# Tuning a minibinder against an HPr domain-containing protein

Target, an HPr domain-containing protein (possibly one domain of it): MESAWGSTEVEWFDKFMNVGELSRMSEQTGPLRRRVTIRNRAGLHARAASLVRDTVLKHRCRVTLIKAEDPSASLNGAPRADGTSVIEMLSLGAMEGEPLIIEAEGEEAPQVLDALERLVECKFWEDDFAPESQQTFPG

Starting minibinder, 69 residues: SPSYSEEEARRLAELVLTPRQRRLLRLFVRRVRAQVPRRRRRAAIRLFLRRYLSVSREDAEAIAEGLAQ

Predicted starting complex, target first:
């Protein structure tokens, strides 16, 4: 319980959740997923995919990119790419404005998700860098 | 008025959570609805999604809005 959240909320949450039950559940939650939207004009092309690969390789984590087209659609059968394979990521054909699910599993899954989300939000350091309306760091 | 219905929140949860994580969320929401005052439910669900399931801020807010009804 090291978070900057108010200590009262954290204490309530711990009491509200059975500690033993919570521990068992968290061990079995599976991979983490985060939805992002492609923001650079060129989309997920070779340079952007290389940046993704380089980021993933710096973390103890396996990453899969999943092309998410519709919130109501099942992810079964959705196009997928290994986050260390530029060719697979190019094959997704992810363009500006399209949603993408970043799936991460491993010791550093939260960290790689934060890093990749930041990379996408900063448009892979392409285009005019102008922040999306008003850029604030994710909390 | 909320911009997300419960149905819309469940569909978004299907995109960003595994089946096991959705089961955990359902269990948590059930306890929240039983034990947490209505006006605090959204914040409780959002905190859960953010801290334990690493959901983005935007998606956690949307899911919590729809499930706090």

The site has two main parts. The target's helices present a hydrophobic patch that includes Trp12, Phe13, Phe16, Met17 and Met25, which the binder covers with its second and third helices. Beyond it, a target loop around Thr29 leads into a strand carrying Arg33, Arg34 and Arg35.

Every structure and outcome here is computed, and none comes from a binding measurement. Each trial starts from the best design so far, which I call the reference, and is compared with it.

## Trial 1: Binder Phe28

This trial puts alanine in place of Phe28, a helix 2 residue that rests against the target's Phe13, Phe16 and Met17. Predicted binding after the replacement is sharply reduced.

The variant has no reliable bound arrangement. A methyl group probably cannot fill the space that the ring occupies in the hydrophobic patch.

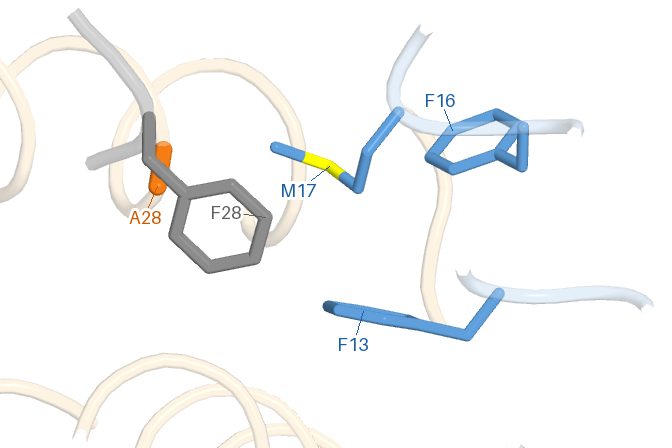
Alanine (orange) in place of binder Phe28 (gray), with target Phe13, Phe16 and Met17 in blue. Each close-up shows one of several predicted models, with close polar atoms joined by dashes; the discussion ignores those that don't recur across predictions.

## Trial 2: Binder Ser54 and Arg57

Lysine goes in place of both Ser54 and Arg57. Ser54, in a loop, touches target Leu32 and hydrogen-bonds to target Arg34, while Arg57 in helix 4 has no consistent partner. I'd call the pair a heavy loser for predicted binding.

No convincing complex forms. A long cation beside target Arg34 is a plausible cause, though neither replacement is tested alone.

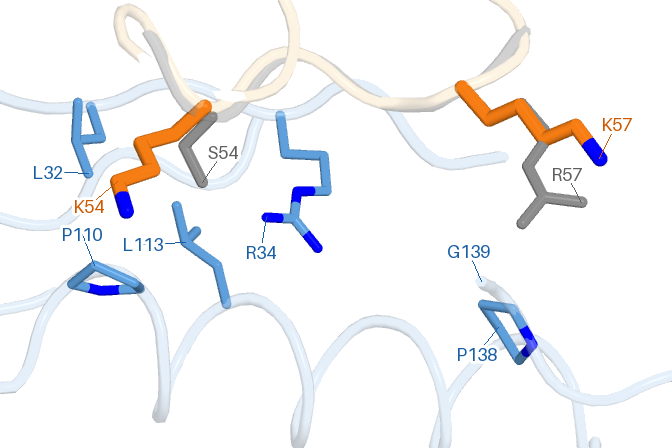
Lysines in place of Ser54 and Arg57, overlaid on the reference pose, with target residues including Leu32 and Arg34.

## Trial 3: Binder Gln21 and Arg40

Here we have alanine in place of Gln21 and phenylalanine in place of Arg40. Gln21 in helix 2 touches target Thr29 and hydrogen-bonds to the backbone of target Pro31; Arg40 in helix 3 makes no lasting contact. The variant's predicted binding far outperforms the reference, so both replacements carry forward.

Ala21 only grazes target Thr29, but binder Leu24 and Leu53 now reach that residue. Phe40 lies against target Trp5, and binder Phe48 gains target Met17. The smaller residue may let the target loop settle closer, and the new ring may bury more surface. This trial cannot separate the two.

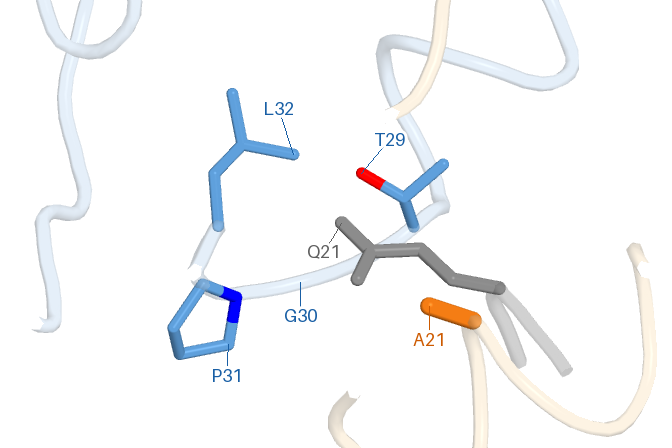
Alanine in place of Gln21, with target Thr29, Gly30, Pro31 and Leu32.

## Trial 4: Binder Val32 and Tyr52

The replacements are phenylalanine in place of Val32 and tryptophan in place of Tyr52. Val32 in helix 2 contacts target Phe16, and Tyr52 in helix 3 contacts target Phe13 and Ser26. Applied to this binder, the pair is predicted to be very detrimental to binding.

Both new rings keep the old partners, while binder Leu15 loses target Ile101, among other shifts. Extra bulk may nudge the binder out of position, but the local contacts don't explain the loss.

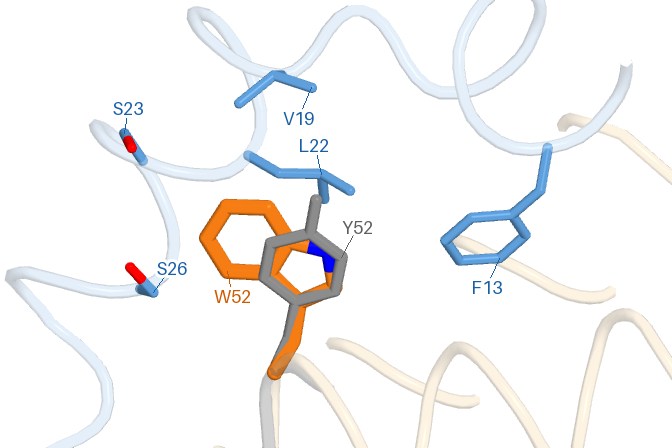
Tryptophan in place of Tyr52, with target residues including Phe13, Leu22 and Ser26.

## Trial 5: Binder Arg20

Valine goes in place of Arg20, which lies in helix 2 against target Gln28 and Thr29 and hydrogen-bonds to the Gln28 backbone. The variant shows much poorer predicted binding.

Val20 keeps only Thr29, and binder Phe48 loses target Met17. Valine's short side chain cannot donate a hydrogen bond, which likely loosens the hold on the target loop.

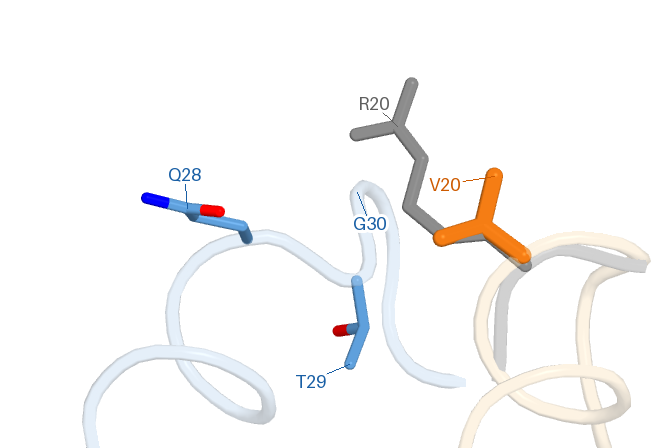
Valine in place of Arg20, with target Gln28, Thr29 and Gly30.

## Trial 6: Binder Leu24 and Val32

Helix 2 receives glutamate in place of Leu24 and methionine in place of Val32. The leucine sits against target Met25 and Thr29, the valine against target Phe16. With these replacements present, modelled binding appears greatly diminished.

The binder cannot be placed with confidence. I suspect the cost of burying a carboxylate against target Met25, although the new methionine may contribute.

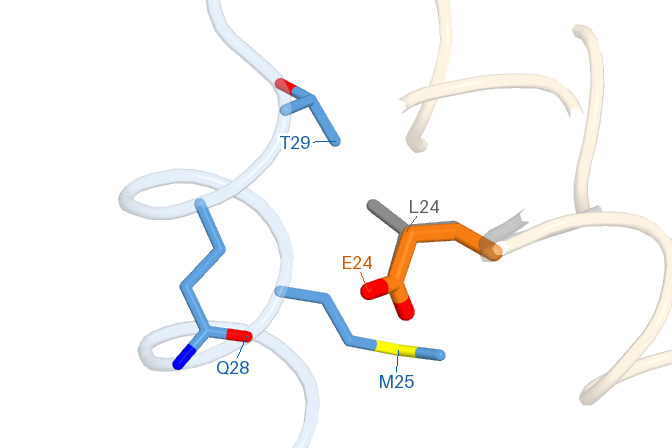
Glutamate in place of Leu24, with target Met25, Gln28 and Thr29.

## Trial 7: Binder Glu14 and Leu53

This variant has isoleucine in place of Glu14 and methionine in place of Leu53. Glu14 in helix 1 brushes target Arg33, and Leu53 in helix 3 leans on target Thr29. Binding after these replacements is predicted to fall steeply.

Ile14 makes a backbone hydrogen bond to target Arg33, while Met53 leaves Thr29 and only skims target Leu32 and Arg33. Binder Arg22 also ends up near Arg33. Lost packing and charge repulsion could both be responsible.

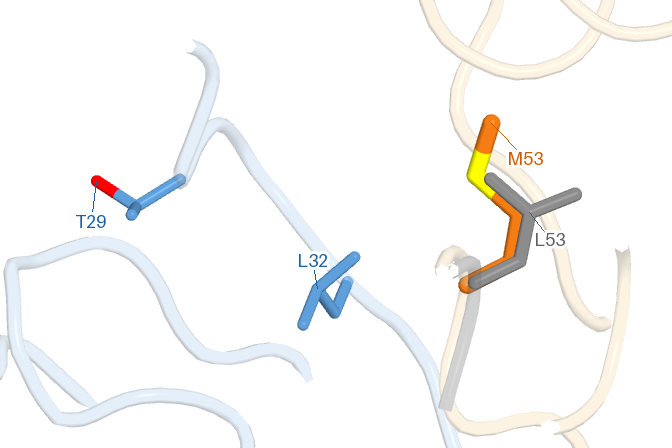
Methionine in place of Leu53, with target Thr29 and Leu32.

## Trial 8: Binder Leu15

Glutamate goes in place of Leu15, a helix 1 residue nestled among target Pro71, Leu75 and Ile101. I'd call this a loser for predicted binding, by a wide margin.

Glu15 forms a salt bridge with target Arg35 and keeps Pro71, but gives up Leu75 and Ile101. The new charge pair apparently cannot repay the lost hydrophobic burial.

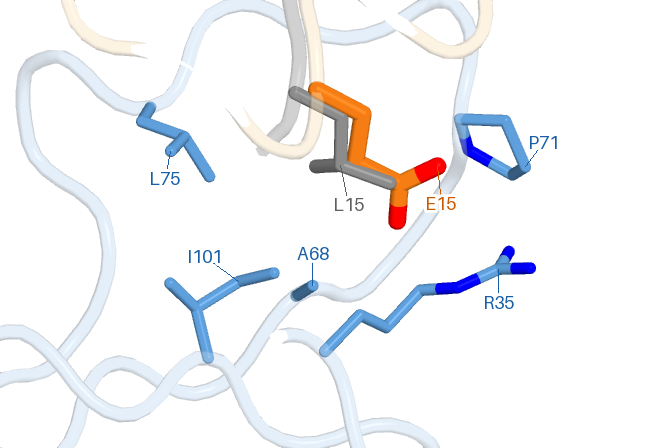
Glutamate in place of Leu15, with target Arg35, Ala68, Pro71, Leu75 and Ile101.

## Trial 9: Binder Val32

Now alanine stands in place of Val32, which contacts target Phe16. The variant's predicted binding roughly parallels the reference, which keeps its valine.

Ala32 hardly reaches Phe16, and other contacts reshuffle: binder Phe40 gains target Trp12, for example, while binder Thr18 loses its hydrogen bond to target Thr29. Either valine contributes little or the small changes offset its loss.

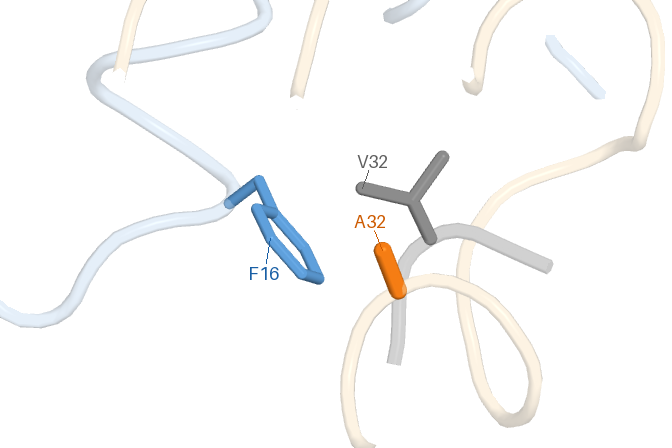
Alanine in place of Val32, with target Phe16.

## Trial 10: Binder Phe40 and Phe48

Helix 3 gets leucine in place of both Phe40, which touches target Trp5, and Phe48, which touches target Phe13 and Met17. In this binder, the pair is predicted to be strongly detrimental to binding.

Neither leucine holds a contact. Binder Tyr52 also loses target Phe13, and binder Arg51 loses its salt bridge to target Asp14. The smaller side chains seem to leave this helix poorly seated, though their separate effects are untested.

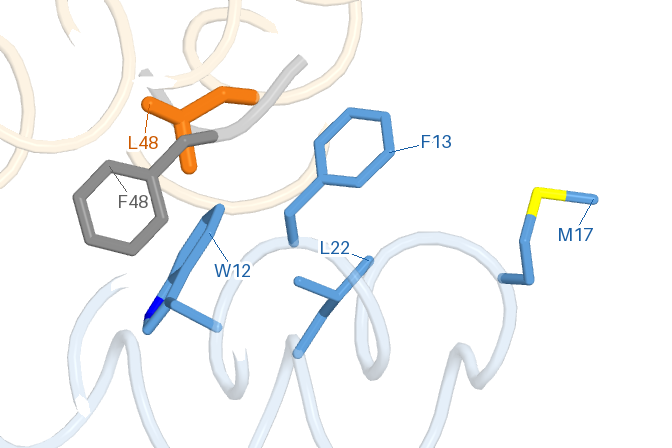
Leucine in place of Phe48, with target Trp12, Phe13, Met17 and Leu22.

## Trial 11: Binder Arg31 and Ala43

Serine goes in place of Arg31, and asparagine in place of Ala43. Arg31 in helix 2 lies against target Phe16, and Ala43 in helix 3 just reaches target Glu9. The variant shows far poorer computed binding.

Ser31 still touches Phe16 and Asn43 hydrogen-bonds to Glu9, but binder Leu53 and Thr18 lose contacts with target Thr29. Nothing at the replaced positions clearly explains so large a drop.

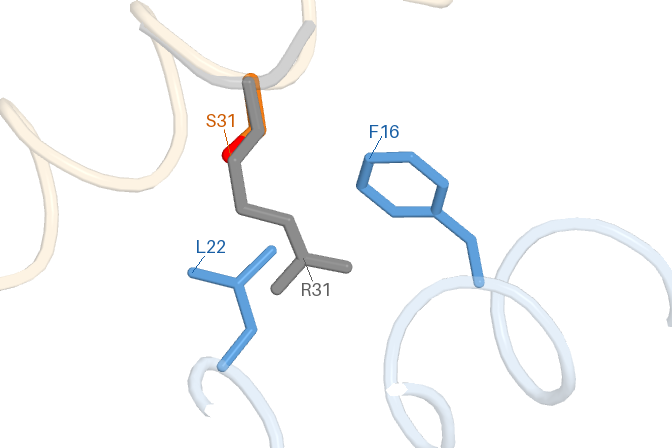
Serine in place of Arg31, with target Phe16 and Leu22.

## Trial 12: Binder Ala21 and Ser56

This trial puts methionine in place of Ala21, which grazes target Thr29, and glutamine in place of Ser56, a loop residue resting on target Arg34. In their presence, predicted binding appears severely diminished.

There is no dependable complex to inspect. Both replacements lengthen a small side chain, so crowding at either spot is plausible.

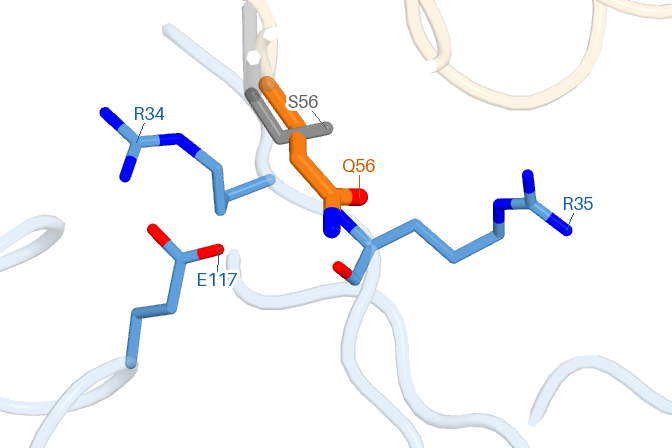
Glutamine in place of Ser56, with target Arg34, Arg35 and Glu117.

## Trial 13: Binder Phe48

Tyrosine goes in place of Phe48, whose ring meets target Phe13 and Met17. Predicted binding after this replacement is improved, and the variant becomes the reference.

Tyr48 keeps both partners and adds packing and a hydrogen bond with target Ser26. The likely benefit is a hydroxyl that finds a polar partner without sacrificing the ring's contacts. The gain comes even though binder Thr18 loses its hydrogen bond to target Thr29, and binder Arg20 its packing against target Gln28.

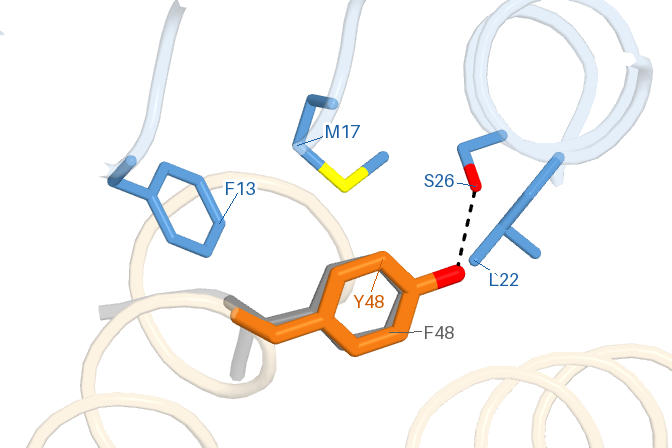
Tyrosine in place of Phe48, with target Phe13, Met17, Leu22 and Ser26.

## Trial 14: Binder Leu17 and Arg31

Here methionine is in place of Leu17, and tyrosine in place of Arg31. Leu17, in a loop, skims target Arg33. Arg31 now touches target Phe16 and Val19 and hydrogen-bonds to both backbones. I'd call the combination a big loser for predicted binding.

No trustworthy placement emerges. A rigid tyrosine probably cannot reproduce arginine's hydrogen bonds, but the binder's new methionine may share the blame.

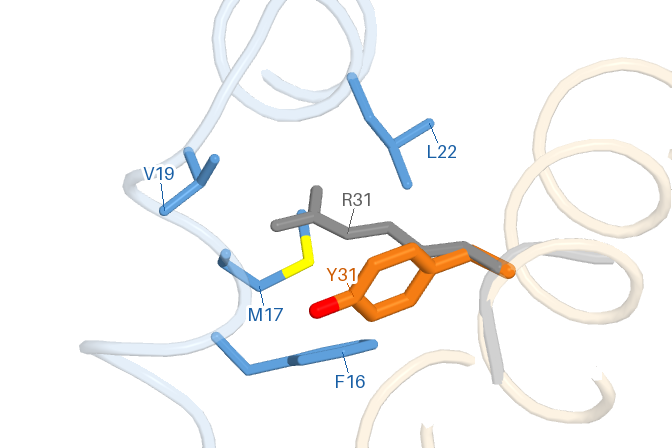
Tyrosine in place of Arg31, overlaid on the reference pose, with target Phe16, Met17, Val19 and Leu22.

## Trial 15: Binder Ala43 and Ser56

The replacements are asparagine in place of Ala43, which lightly touches target Glu9, and proline in place of Ser56, which rests on target Arg34. The variant's predicted binding badly underperforms the reference.

Its position on the target is uncertain. Proline restricts the backbone and may distort the loop that meets the target strand. However, each of these positions has also changed in another losing pair, and neither is isolated.

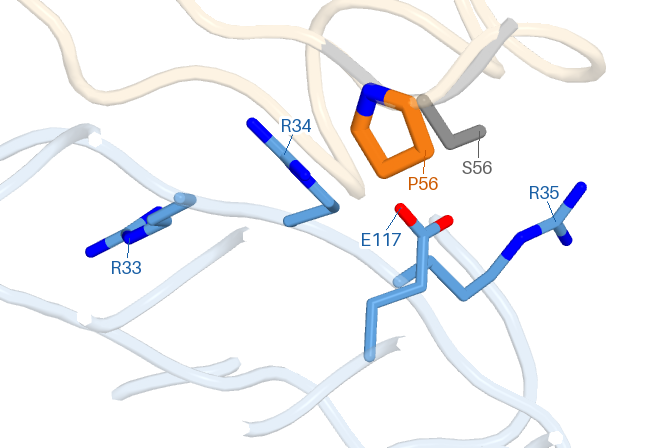
Proline in place of Ser56, overlaid on the reference pose, with target Arg33, Arg34, Arg35 and Glu117.

## Trial 16: Binder Val32 and Arg39

Leucine goes in place of Val32, next to target Phe16, and glutamate in place of Arg39, a helix 3 residue salt-bridged to target Glu2. Together they are predicted to be highly detrimental to binding.

The model finds no clear binding mode. The charge reversal could repel Glu2, and leucine could crowd Phe16.

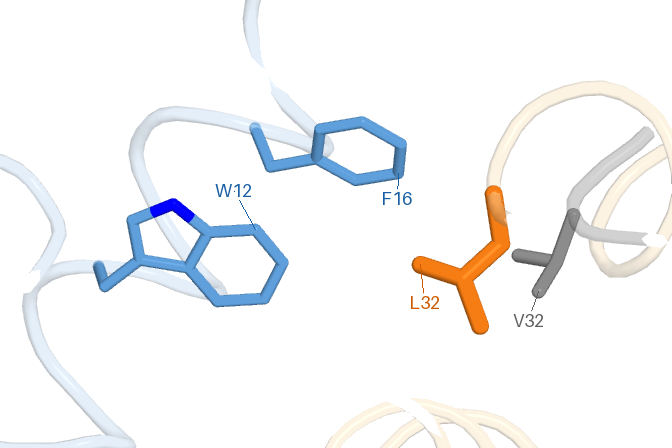
Leucine in place of Val32, with target Trp12 and Phe16.

## Trial 17: Binder Asp59

This trial puts glutamine in place of Asp59, the helix 4 residue that forms a salt bridge with target Arg35. The variant shows much poorer predicted binding.

This replacement alone leaves the complex poorly defined. Glutamine is longer and neutral, which suggests that the charge pair helps anchor the binder to the arginine-rich strand.

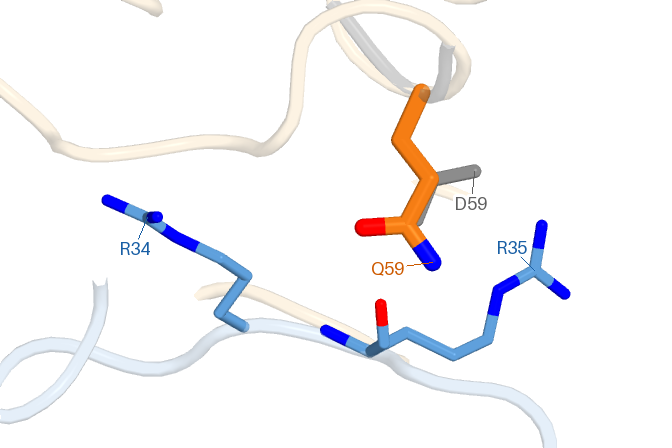
Glutamine in place of Asp59, overlaid on the reference pose, with target Arg34 and Arg35.

## Trial 18: Binder Phe40

Arginine, the starting residue, returns in place of Phe40, which lies against target Trp5. In its presence, predicted binding appears essentially unaffected, and the reference keeps Phe40.

Arg40 only brushes target Glu9, and binder Arg31 loses target Val19. The Trp5 contact thus seems dispensable. That points to Ala21 as the main source of the gain in trial 3, with the caveat that Tyr48 is now present.

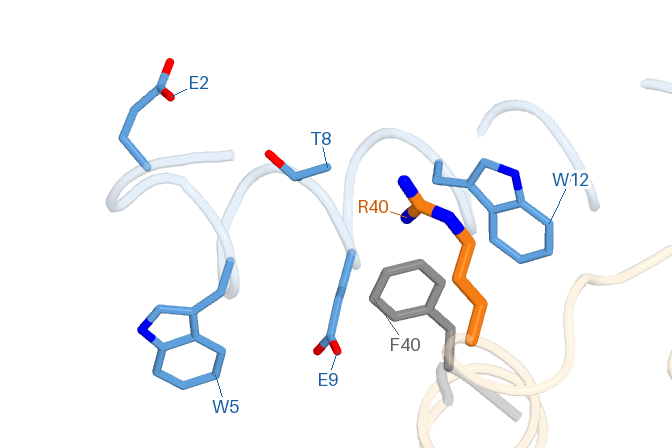
Arginine in place of Phe40, with target residues including Trp5, Glu9 and Trp12.

## Trial 19: Binder Thr18

Glutamine goes in place of Thr18, a loop residue tucked against target Pro31 and Arg33. Predicted binding after the replacement is greatly reduced.

Gln18 keeps only a faint contact with Arg33. Binder Arg20 lets go of target Gln28 and Thr29, and binder Leu15 loses target Ile101. The longer side chain probably unseats this region, and gains elsewhere, such as a salt bridge from binder Arg50 to target Glu117, do not compensate.

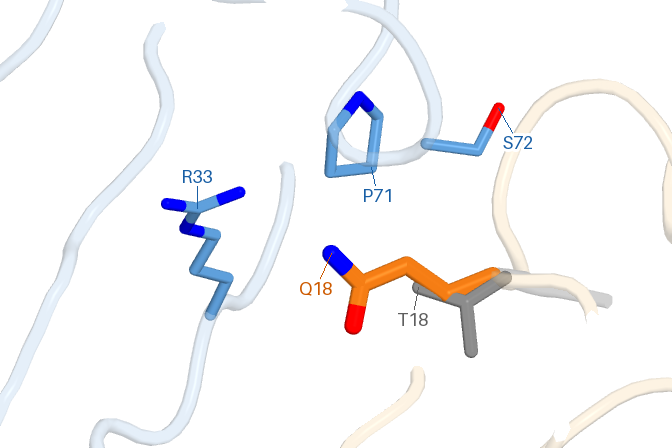
Glutamine in place of Thr18, with the reference binder overlaid on the new pose beside target Arg33, Pro71 and Ser72.

## The resulting design

The best design has alanine in place of Gln21, phenylalanine in place of Arg40 and tyrosine in place of Phe48. It is predicted to bind far better than the start, with a confidently modelled interface.

Its sequence: SPSYSEEEARRLAELVLTPRARRLLRLFVRRVRAQVPRRFRRAAIRLYLRRYLSVSREDAEAIAEGLAQ

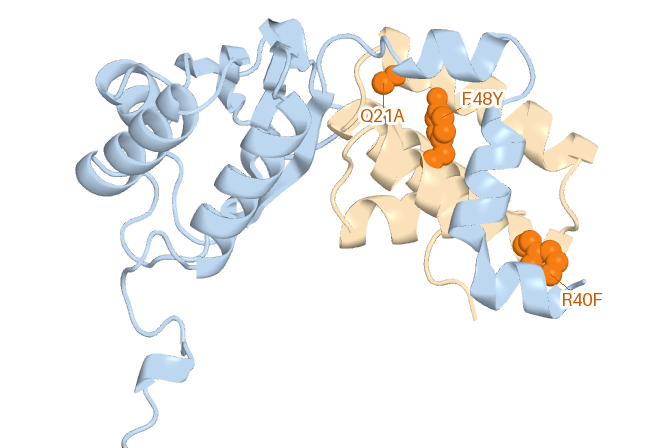
The whole final complex, with the target pale blue, the binder pale orange and side chains that differ from the start as orange spheres.

## What this target wants from a binder

Over the target's hydrophobic patch, the predictions favor aromatic rings: phenylalanine at binder position 28, and tyrosine at 48, where it also reaches target Ser26. Binder position 40 accepts phenylalanine or arginine. Position 32 accepts valine or alanine; larger residues there fare poorly, though always alongside another replacement.

Along the target loop around Thr29, they favor binder threonine at 18, arginine at 20 for backbone hydrogen bonding, and probably a small residue at 21. Paired replacements give weaker support for keeping binder Leu24 and Leu53 here, and Arg31 and Arg39 elsewhere.

Near the target strand, they favor hydrophobic leucine at binder position 15 and negatively charged aspartate at 59, opposite target Arg35. Less certainly, they favor small serines at binder positions 54 and 56.

The predictions argue against shrinking the central aromatics, putting charges into hydrophobic contacts, neutralizing Asp59 and lengthening the small residues that face the loop and strand. They favor a new polar contact when it preserves the packing already at that position.